# An antibody Fv against a Patescibacteria ASCH domain

The surface covered by this antibody lay on an ASCH domain-containing protein from the Patescibacteria group. It comprised a strand with accessible backbone groups, an adjoining helical region, and a mixture of acidic and basic side chains.

Target: MTKTHTVSIREVDRKFFKAIKDGTKITETRAATEKYRAIKEGDILDFVCGKDHVQKKVVGVKLFRTVEEMAGELGIKQIMPFVNSLEEMKQIYYSFPNYKEKIEEFGLVVFELE

Starting Fv: VH: EVKLEESGGGLVQPGGSMKLSCVASRFNIDGQIMNWVRQSPEKGLEWVAQIKHEDIGYATHYAESVKGRFTISRDDSKSSVYLQMNNLRAEDTGIYYCTGRTFRNWGQGTLVTVSA VL: DIVMTQAAPSVPVTPGESVSISCRSSKSLVDSMGQNELYWFLQRPGQSPQLLIYRASTRRSGVPDRFSGSGSGTAFTLRISRVEAEDVGVYYCMQKRQVPYTFGAGTKLELK

Folding the sequences together gives this model.
């Protein structure tokens, strides 16, 4: 059974929303909390930034323990197209409320998109 | 829809060389890990080589059976992956596939026959 | 290297029957997040391998629910309920826990 999940993107991150919409960003990553662990291959993600929406199909799901492990497998560019270092990527994740702690507790989930 | 297409296979004598190509369409391989897998009646499916992405210096890994003889490379501007095969042996005979990080997308394969 | 063993080289089946295909690994395939890095492929005659199940139990989108994967650690099973003629082919397991990635020798599903 296919489900649709809303995934909010902050206004300050609108460049990532635009990259998802134009197809240059083909992955989405989140701390692997219960909400995001519930998302399965075949489901639809409805990305919302302000009043703007774009829907993408999940064609793959994988868990990672750490940002380092995830970036080593996927590449920084595939995760965050405008980011050039692991440290910068970590700073972006840790800018979300409690995300360092959430990642340490739950790990990360990666959704591959179409 | 993602499409991978291998080419460059054919007949070659033992000790010879051959270069395989894999071109992706409707699929951006930039930043993706890519693999070569081969198949023969004797050994079945055998992973051959992997090339990672620019962020980690295009790091490569090889099956022991081909190490030192095969070189995987990529040209992201052409959405292509290559396999340079040197000092070919009879046991290298098989169908060669390229596939991505998740092994979801495979080409149709290209046949390599190493025979005197 | 992690050795992948599929003990049965072939399994004859009558359409409508259920069948199980076994795969064992020489080392645990569990990663740091508790995921089993075990993959199942079907290769139909004249075709490229196609991914059916990833990480032991997750069906690829578009794969019928009569295919299911189970198992953990070193022992894994692919179950096909109500086998259909289109299911004929060779089933391979593969580990992606560590390079070199390695495949089982395959199990051929044949109609009786």
């Amino acid at each position: 059974m296919t489900k649709t999940h809303t995934v909010s993107i902050r206004e300050v991150d609108r460049k990532f929303f635009k990259a998802i919409k134009d197809g240059t960003k083909i992955t989405e990553t989140r701390a692997a909390t219960e909400k995001y662990r519930a998302i399965k291959e075949g489901d639809i993600l409805d990305f919302v930034c302000g009043k703007d929406h774009v829907q993408k199909k999940v064609v793959g799901v994988k868990l990672f323990r750490t940002v380092e492990e995830m970036a080593g497998e996927l590449g920084i560019k595939q995760i965050m197209p405008f980011v050039n270092s692991l440290e910068e990527m970590k700073q972006i994740y840790y800018s979300f409320p409690n995300y360092k702690e959430k990642i340490e507790e739950f790990g990360l989930v990666v959704f591959e998109l179409e | 829809e993602v499409k991978l297409e291998e080419s460059g296979g054919g007949l070659v004598q033992p000790g010879g060389s051959m270069k395989l190509s894999c071109v992706a369409s409707r699929f951006n391989i930039d930043g993706q890990i890519m693999n070569w897998v081969r198949q023969s009646p004797e050994k079945g499916l055998e992973w051959v080589a992997q090339i990672k992405h620019e962020d980690i210096g295009y790091a490569t890994h090889y099956a022991e059976s081909v190490k030192g003889r095969f070189t995987i490379s990529r040209d992201d501007s052409k959405s292509s992956v290559y396999l340079q095969m040197n000092n070919l042996r009879a046991e290298d005979t098989g169908i060669y596939y390229c596939t991505g990080r998740t092994f979801r997308n495979w080409g149709q394969g290209t046949l390599v026959t190493v025979s005197a | 290297d992690i050795v992948m063993t599929q003990a049965a080289p072939s399994v004859p089946v009558t359409p409508g029957e259920s069948v199980s295909i076994s795969c064992r690994s020489s080392k645990s395939l569990v990663d740091s997040m508790g995921q089993n890095e075990l993959y199942w492929f079907l290769q139909r005659p004249g075709q490229s391998p196609q991914l059916l199940i990833y990480r032991a139990s997750t069906r690829r989108s578009g794969v019928p629910d009569r295919f299911s994967g189970s198992g953990s650690g070193t022992a894994f099973t692919l179950r096909i309920s109500r086998v259909e003629a289109e299911d004929v082919g060779v089933y391979y397991c593969m580990q992606k826990r560590q390079v070199p990635y390695t495949f089982g020798a395959g199990t051929k599903l044949e109609l009786k």

All structures and effects described here came from computation, not experiment. Antibody residues are marked VH or VL, unmarked residues belong to the target, and numbering is sequential along each chain. Each mutant was compared with the parent sequence, the best design up to that point.

## The VH loops and the helical region

The predicted affinity of the mutant combining VH Q32N, VH I56V and VL R97L was compromised. In the parent, VH Q32 hydrogen-bonded to Q78, VH I56 grazed G72, and VL R97 had no stable partner. The shorter asparagine may have fallen short of Q78, but the mutant could not be placed reliably and no change was isolated.

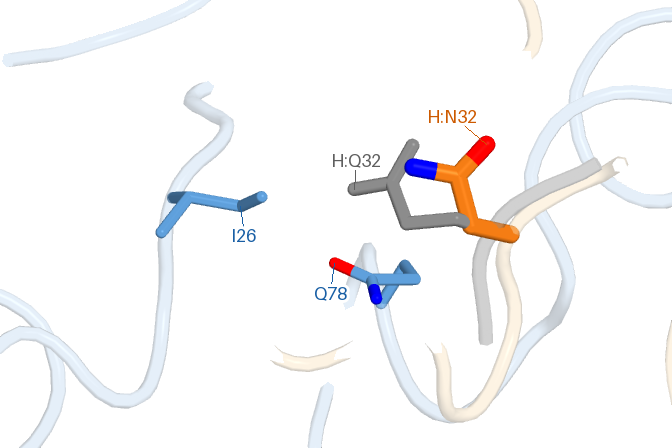
VH Q32N near I26 and Q78, with the old side chain in gray, the new one in orange and target residues in blue. In every panel, a dashed line is a polar contact in that particular model; only those that persist from model to model count as bonds in the text.

For VH G31R, VH Q32M and VH H53N together, modelled binding showed a loss relative to the parent. VH G31 had lightly touched L74 and Q78, while VH H53 lay against L74 and G75 and hydrogen-bonded to the backbone of E73 and G75. With the new geometry uncertain, crowding by arginine, loss of the glutamine amide and loss of the histidine ring all remained possible causes.

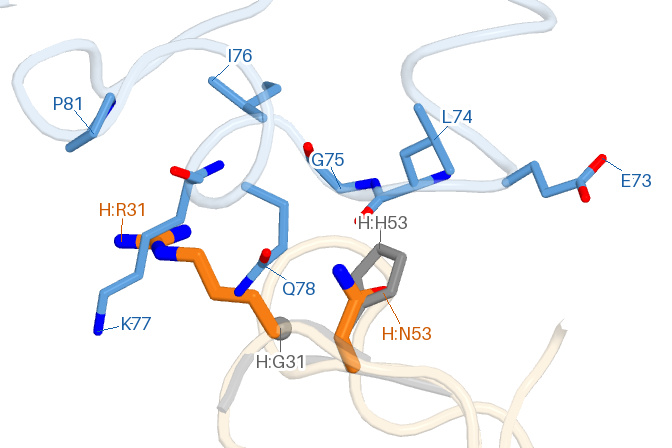
VH H53N and VH G31R, overlaid on the parent's pose, beside E73 to Q78 and P81.

VH R101V was predicted to make the Fv a poorer binder. The arginine had rested against E73 and L74 and formed salt bridges with E73 and E112. No dependable model emerged, but a short, neutral valine could not supply such ion pairs.

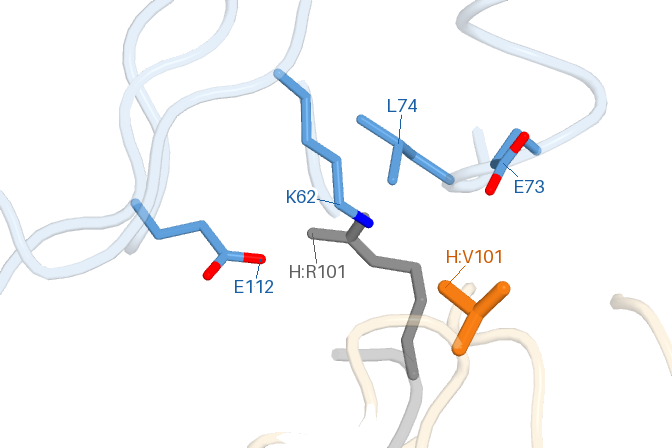
VH R101V with K62, E73, L74 and E112.

## The strand and the margins of the site

In the presence of VL M33F, computed binding appeared diminished. The methionine had fitted against L63, F64 and R65. The ring's position was unresolved, although the result suggested that this surface suited a flexible side chain better than a rigid aromatic one.

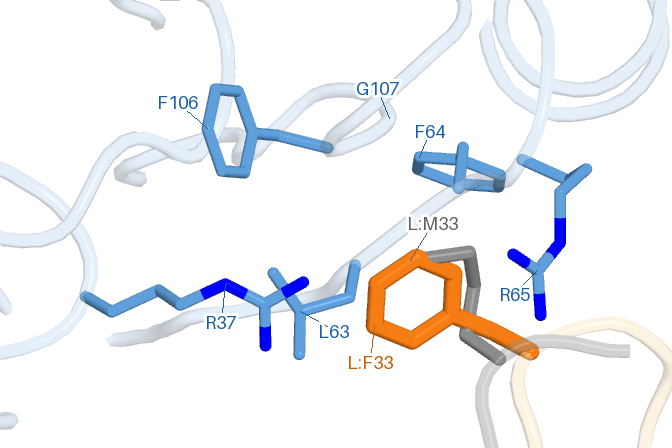
VL M33F among R37, L63, F64, R65, F106 and G107.

Predicted affinity fell with VH D55S, VL S32P and VL R60N combined. VH D55 had contacted G75 and I76, hydrogen-bonding to the latter's backbone, and VL R60 had only brushed E41. VL S32 had bonded to E69 and, through its backbone, to R65. Proline lacks both a hydroxyl and an amide hydrogen, but without a reliable structure or separate mutants the cause stayed open.

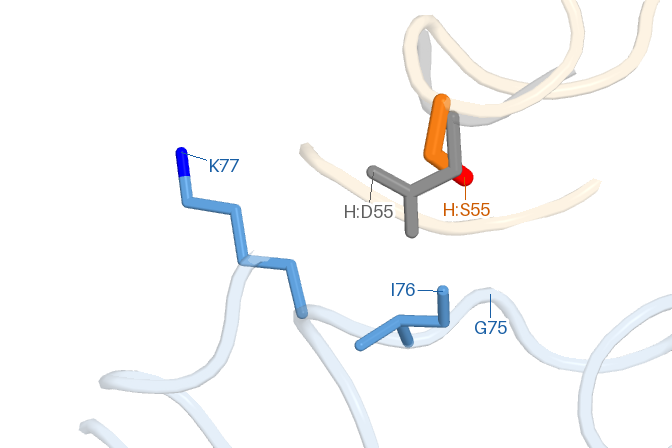
VH D55S, overlaid on the parent's pose, with G75, I76 and K77.

For VH I33L, VH R104K and VL R60N together, the computed result was a gain in binding. VH L33 touched E73 more lightly than isoleucine had, VH K104 kept the salt bridge to E41 and the hydrogen bond to the V59 backbone, and VL N60 made no lasting contact. Elsewhere, VH D30 lost its bond to Q78 and VL S61 its contacts with E41. The contacts did not explain the gain. All three changes passed into the parent sequence.

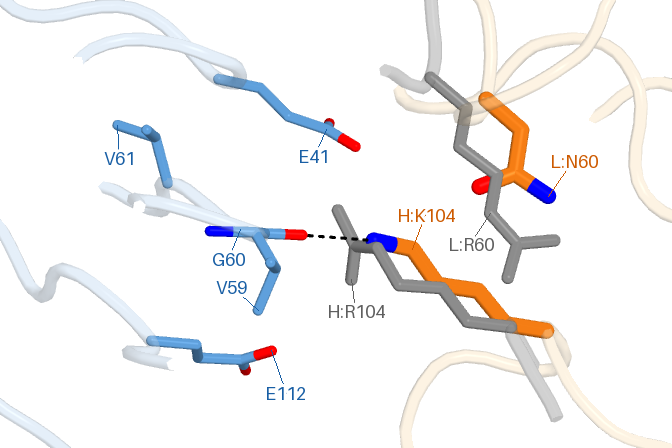
VH R104K and VL R60N with E41, V59, G60, V61 and E112.

## Around E73 and L74

Against the new parent, VH H53E was predicted to give a far poorer binder. The histidine had nestled against E73, L74 and G75 and hydrogen-bonded to their backbone. The mutant's arrangement was uncertain, but a carboxylate cannot donate hydrogen bonds to carbonyls and may have been repelled by E73.

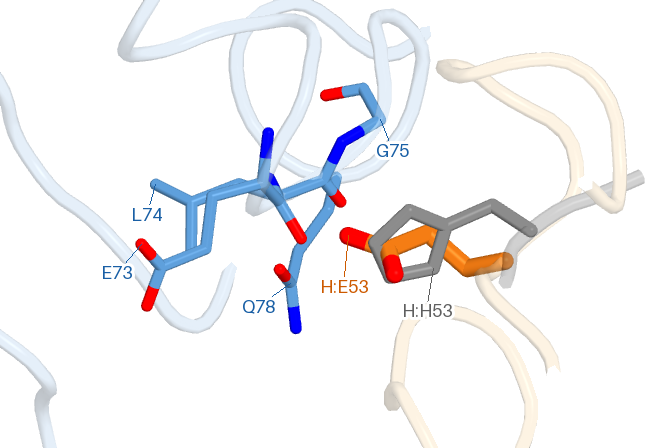
VH H53E, overlaid on the parent's pose, with E73, L74, G75 and Q78.

With VH R101K, modelled binding appeared greatly diminished. Lysine preserved the charge that had paired with E73 and E112, yet gave no trustworthy complex. Taken with the valine result, this implied a need for arginine's reach and broad guanidinium group, which can engage two carboxylates at once.

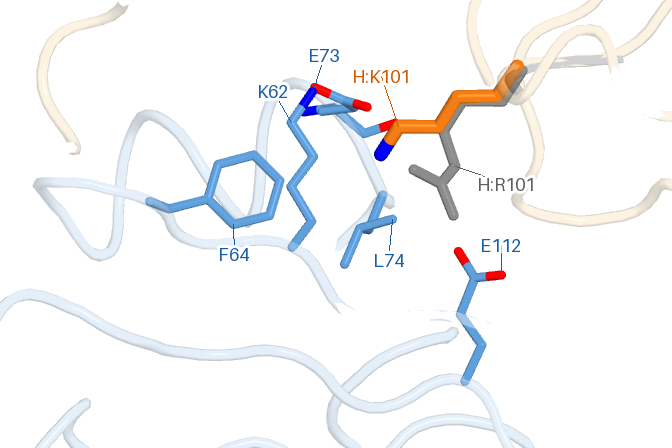
VH R101K, overlaid on the parent's pose, with K62, F64, E73, L74 and E112.

## The VL loops along the strand

Predicted affinity was severely compromised by VL Q35L. The glutamine had leaned on L63 and hydrogen-bonded to its backbone. Leucine, which could not be positioned with confidence, offers similar bulk without a polar group, so the hydrogen bond probably mattered.

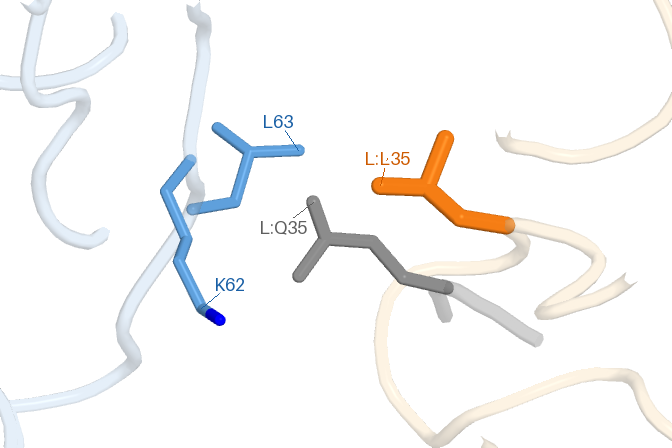
VL Q35L beside K62 and L63.

For VL N60P, computed binding was about level with the parent, and the change was not kept. Where asparagine had lacked a steady partner, proline grazed E41, and VL S61 regained its backbone hydrogen bond to that residue. This peripheral position seemed tolerant.

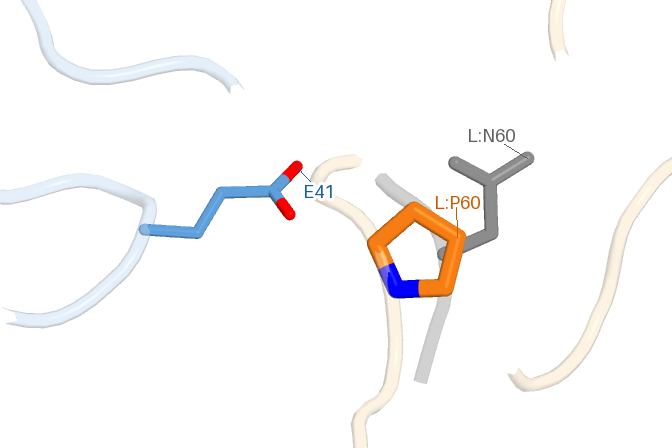
VL N60P beside E41.

The combination of VH D55Y, VL Q35V and VL R55Q was predicted to leave a much poorer binder. Each original side chain had hydrogen-bonded to target backbone: VH D55 at I76 and K77, VL Q35 at L63, and VL R55 at V61. Like leucine, valine could not replace the bond to L63, but the mutant was not reliably modelled and the individual effects were inseparable.

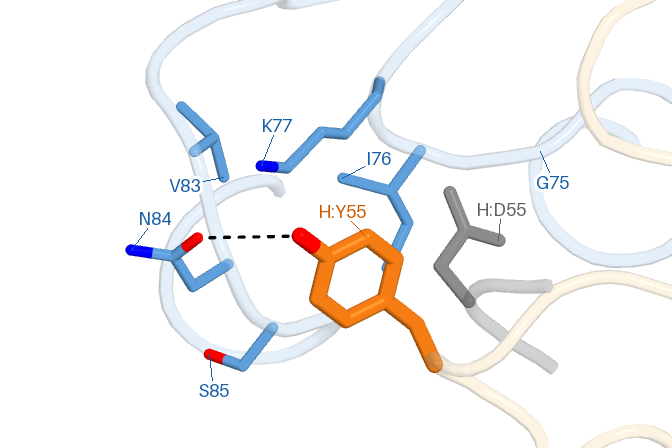
VH D55Y with G75 to K77 and V83 to S85.

In the presence of VL R55L, predicted binding appeared greatly enhanced, and the change joined the parent sequence. Arginine had bonded to the V61 backbone but held its positive charge against K62. Leucine kept the packing with K62, while VL Y54 gained a bond to the V61 backbone and contact with G60. Relief of repulsion probably contributed, even though VL E37 now lay near the like-charged E73. Glutamine had also removed the charge, but its companion changes could have masked any benefit.

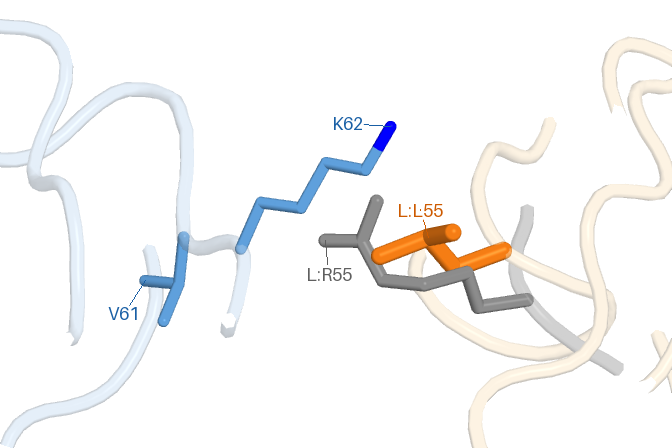
VL R55L with V61 and K62.

## VH contacts near V59 and G72

Predicted affinity improved with the reversion VH K104R, which was carried forward. In this parent, lysine only brushed V59, whereas arginine lightly touched V59, G60 and E112. The backbone of VH N28 gained a hydrogen bond to Q78, and VL E37 was no longer close to E73, so the benefit may have been partly indirect.

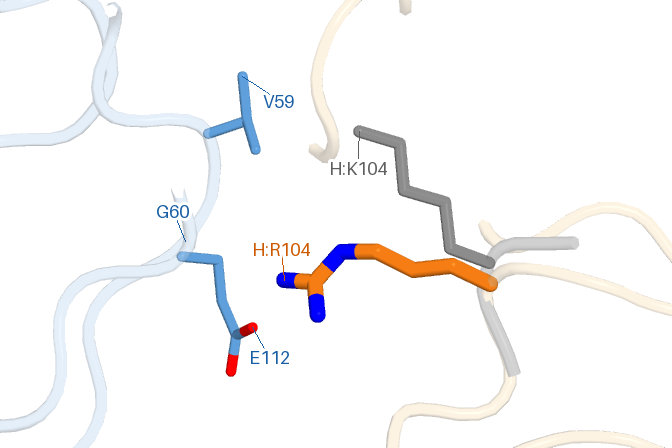
VH K104R with V59, G60 and E112.

Modelled binding of the VH K52R mutant was roughly at parity with the parent, which was retained. Both side chains merely grazed G72. The bond from VH N28 to Q78 disappeared without evident cost.

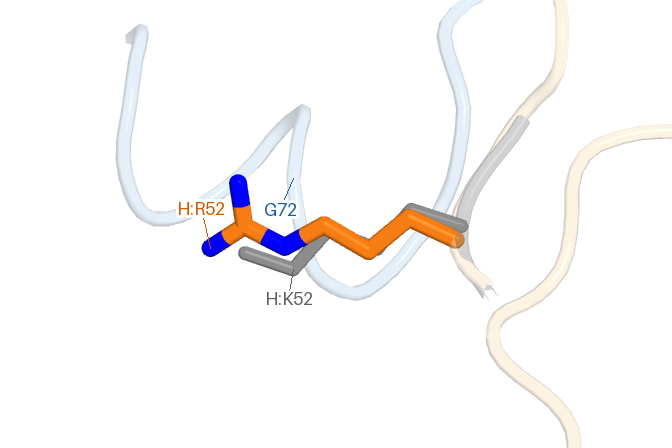
VH K52R beside G72.

The reversion VH L33I was predicted to leave binding essentially unchanged and was not adopted. Both isomers lay against E73, though only leucine showed a backbone-to-backbone hydrogen bond with it. New contacts from VH H53 to A71 and G72 may have compensated.

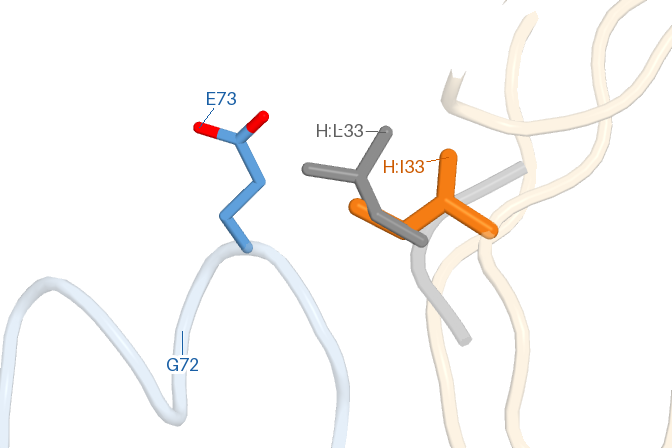
VH L33I with G72 and E73.

## The interface as a whole

The best design carried VH I33L, VL R55L and VL R60N. Its interface was confidently modelled, and it was predicted to bind far better than the starting Fv.

Final Fv: VH: EVKLEESGGGLVQPGGSMKLSCVASRFNIDGQLMNWVRQSPEKGLEWVAQIKHEDIGYATHYAESVKGRFTISRDDSKSSVYLQMNNLRAEDTGIYYCTGRTFRNWGQGTLVTVSA VL: DIVMTQAAPSVPVTPGESVSISCRSSKSLVDSMGQNELYWFLQRPGQSPQLLIYLASTRNSGVPDRFSGSGSGTAFTLRISRVEAEDVGVYYCMQKRQVPYTFGAGTKLELK

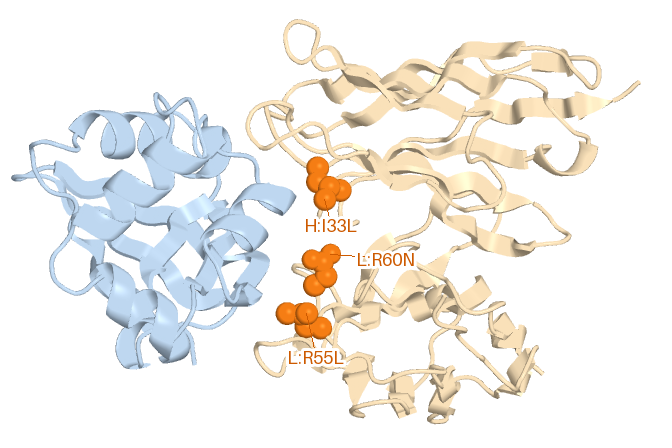
The final complex, with the target in pale blue, the Fv in pale orange and side chains that differ from the start as orange spheres.

At the helical region, the predictions favored arginine at VH 101, against E73 and L74 and paired with E112, and either leucine or isoleucine at VH 33. They preferred histidine at VH 53, although its contacts varied between models. Along the strand, they favored a flexible methionine at VL 33, a backbone-bonding glutamine at VL 35 and a neutral, aliphatic leucine at VL 55, with arginine at VH 104 once that leucine was present. Salt bridges from VH D30 to K77, VL E37 to K62 and VL K96 to E73 were present at both start and finish but were never tested.

The predictions argued against a positive charge at VL 55 beside K62, an acid at VH 53, a rigid ring at VL 33, a nonpolar side chain at VL 35, and even a conservative lysine at VH 101.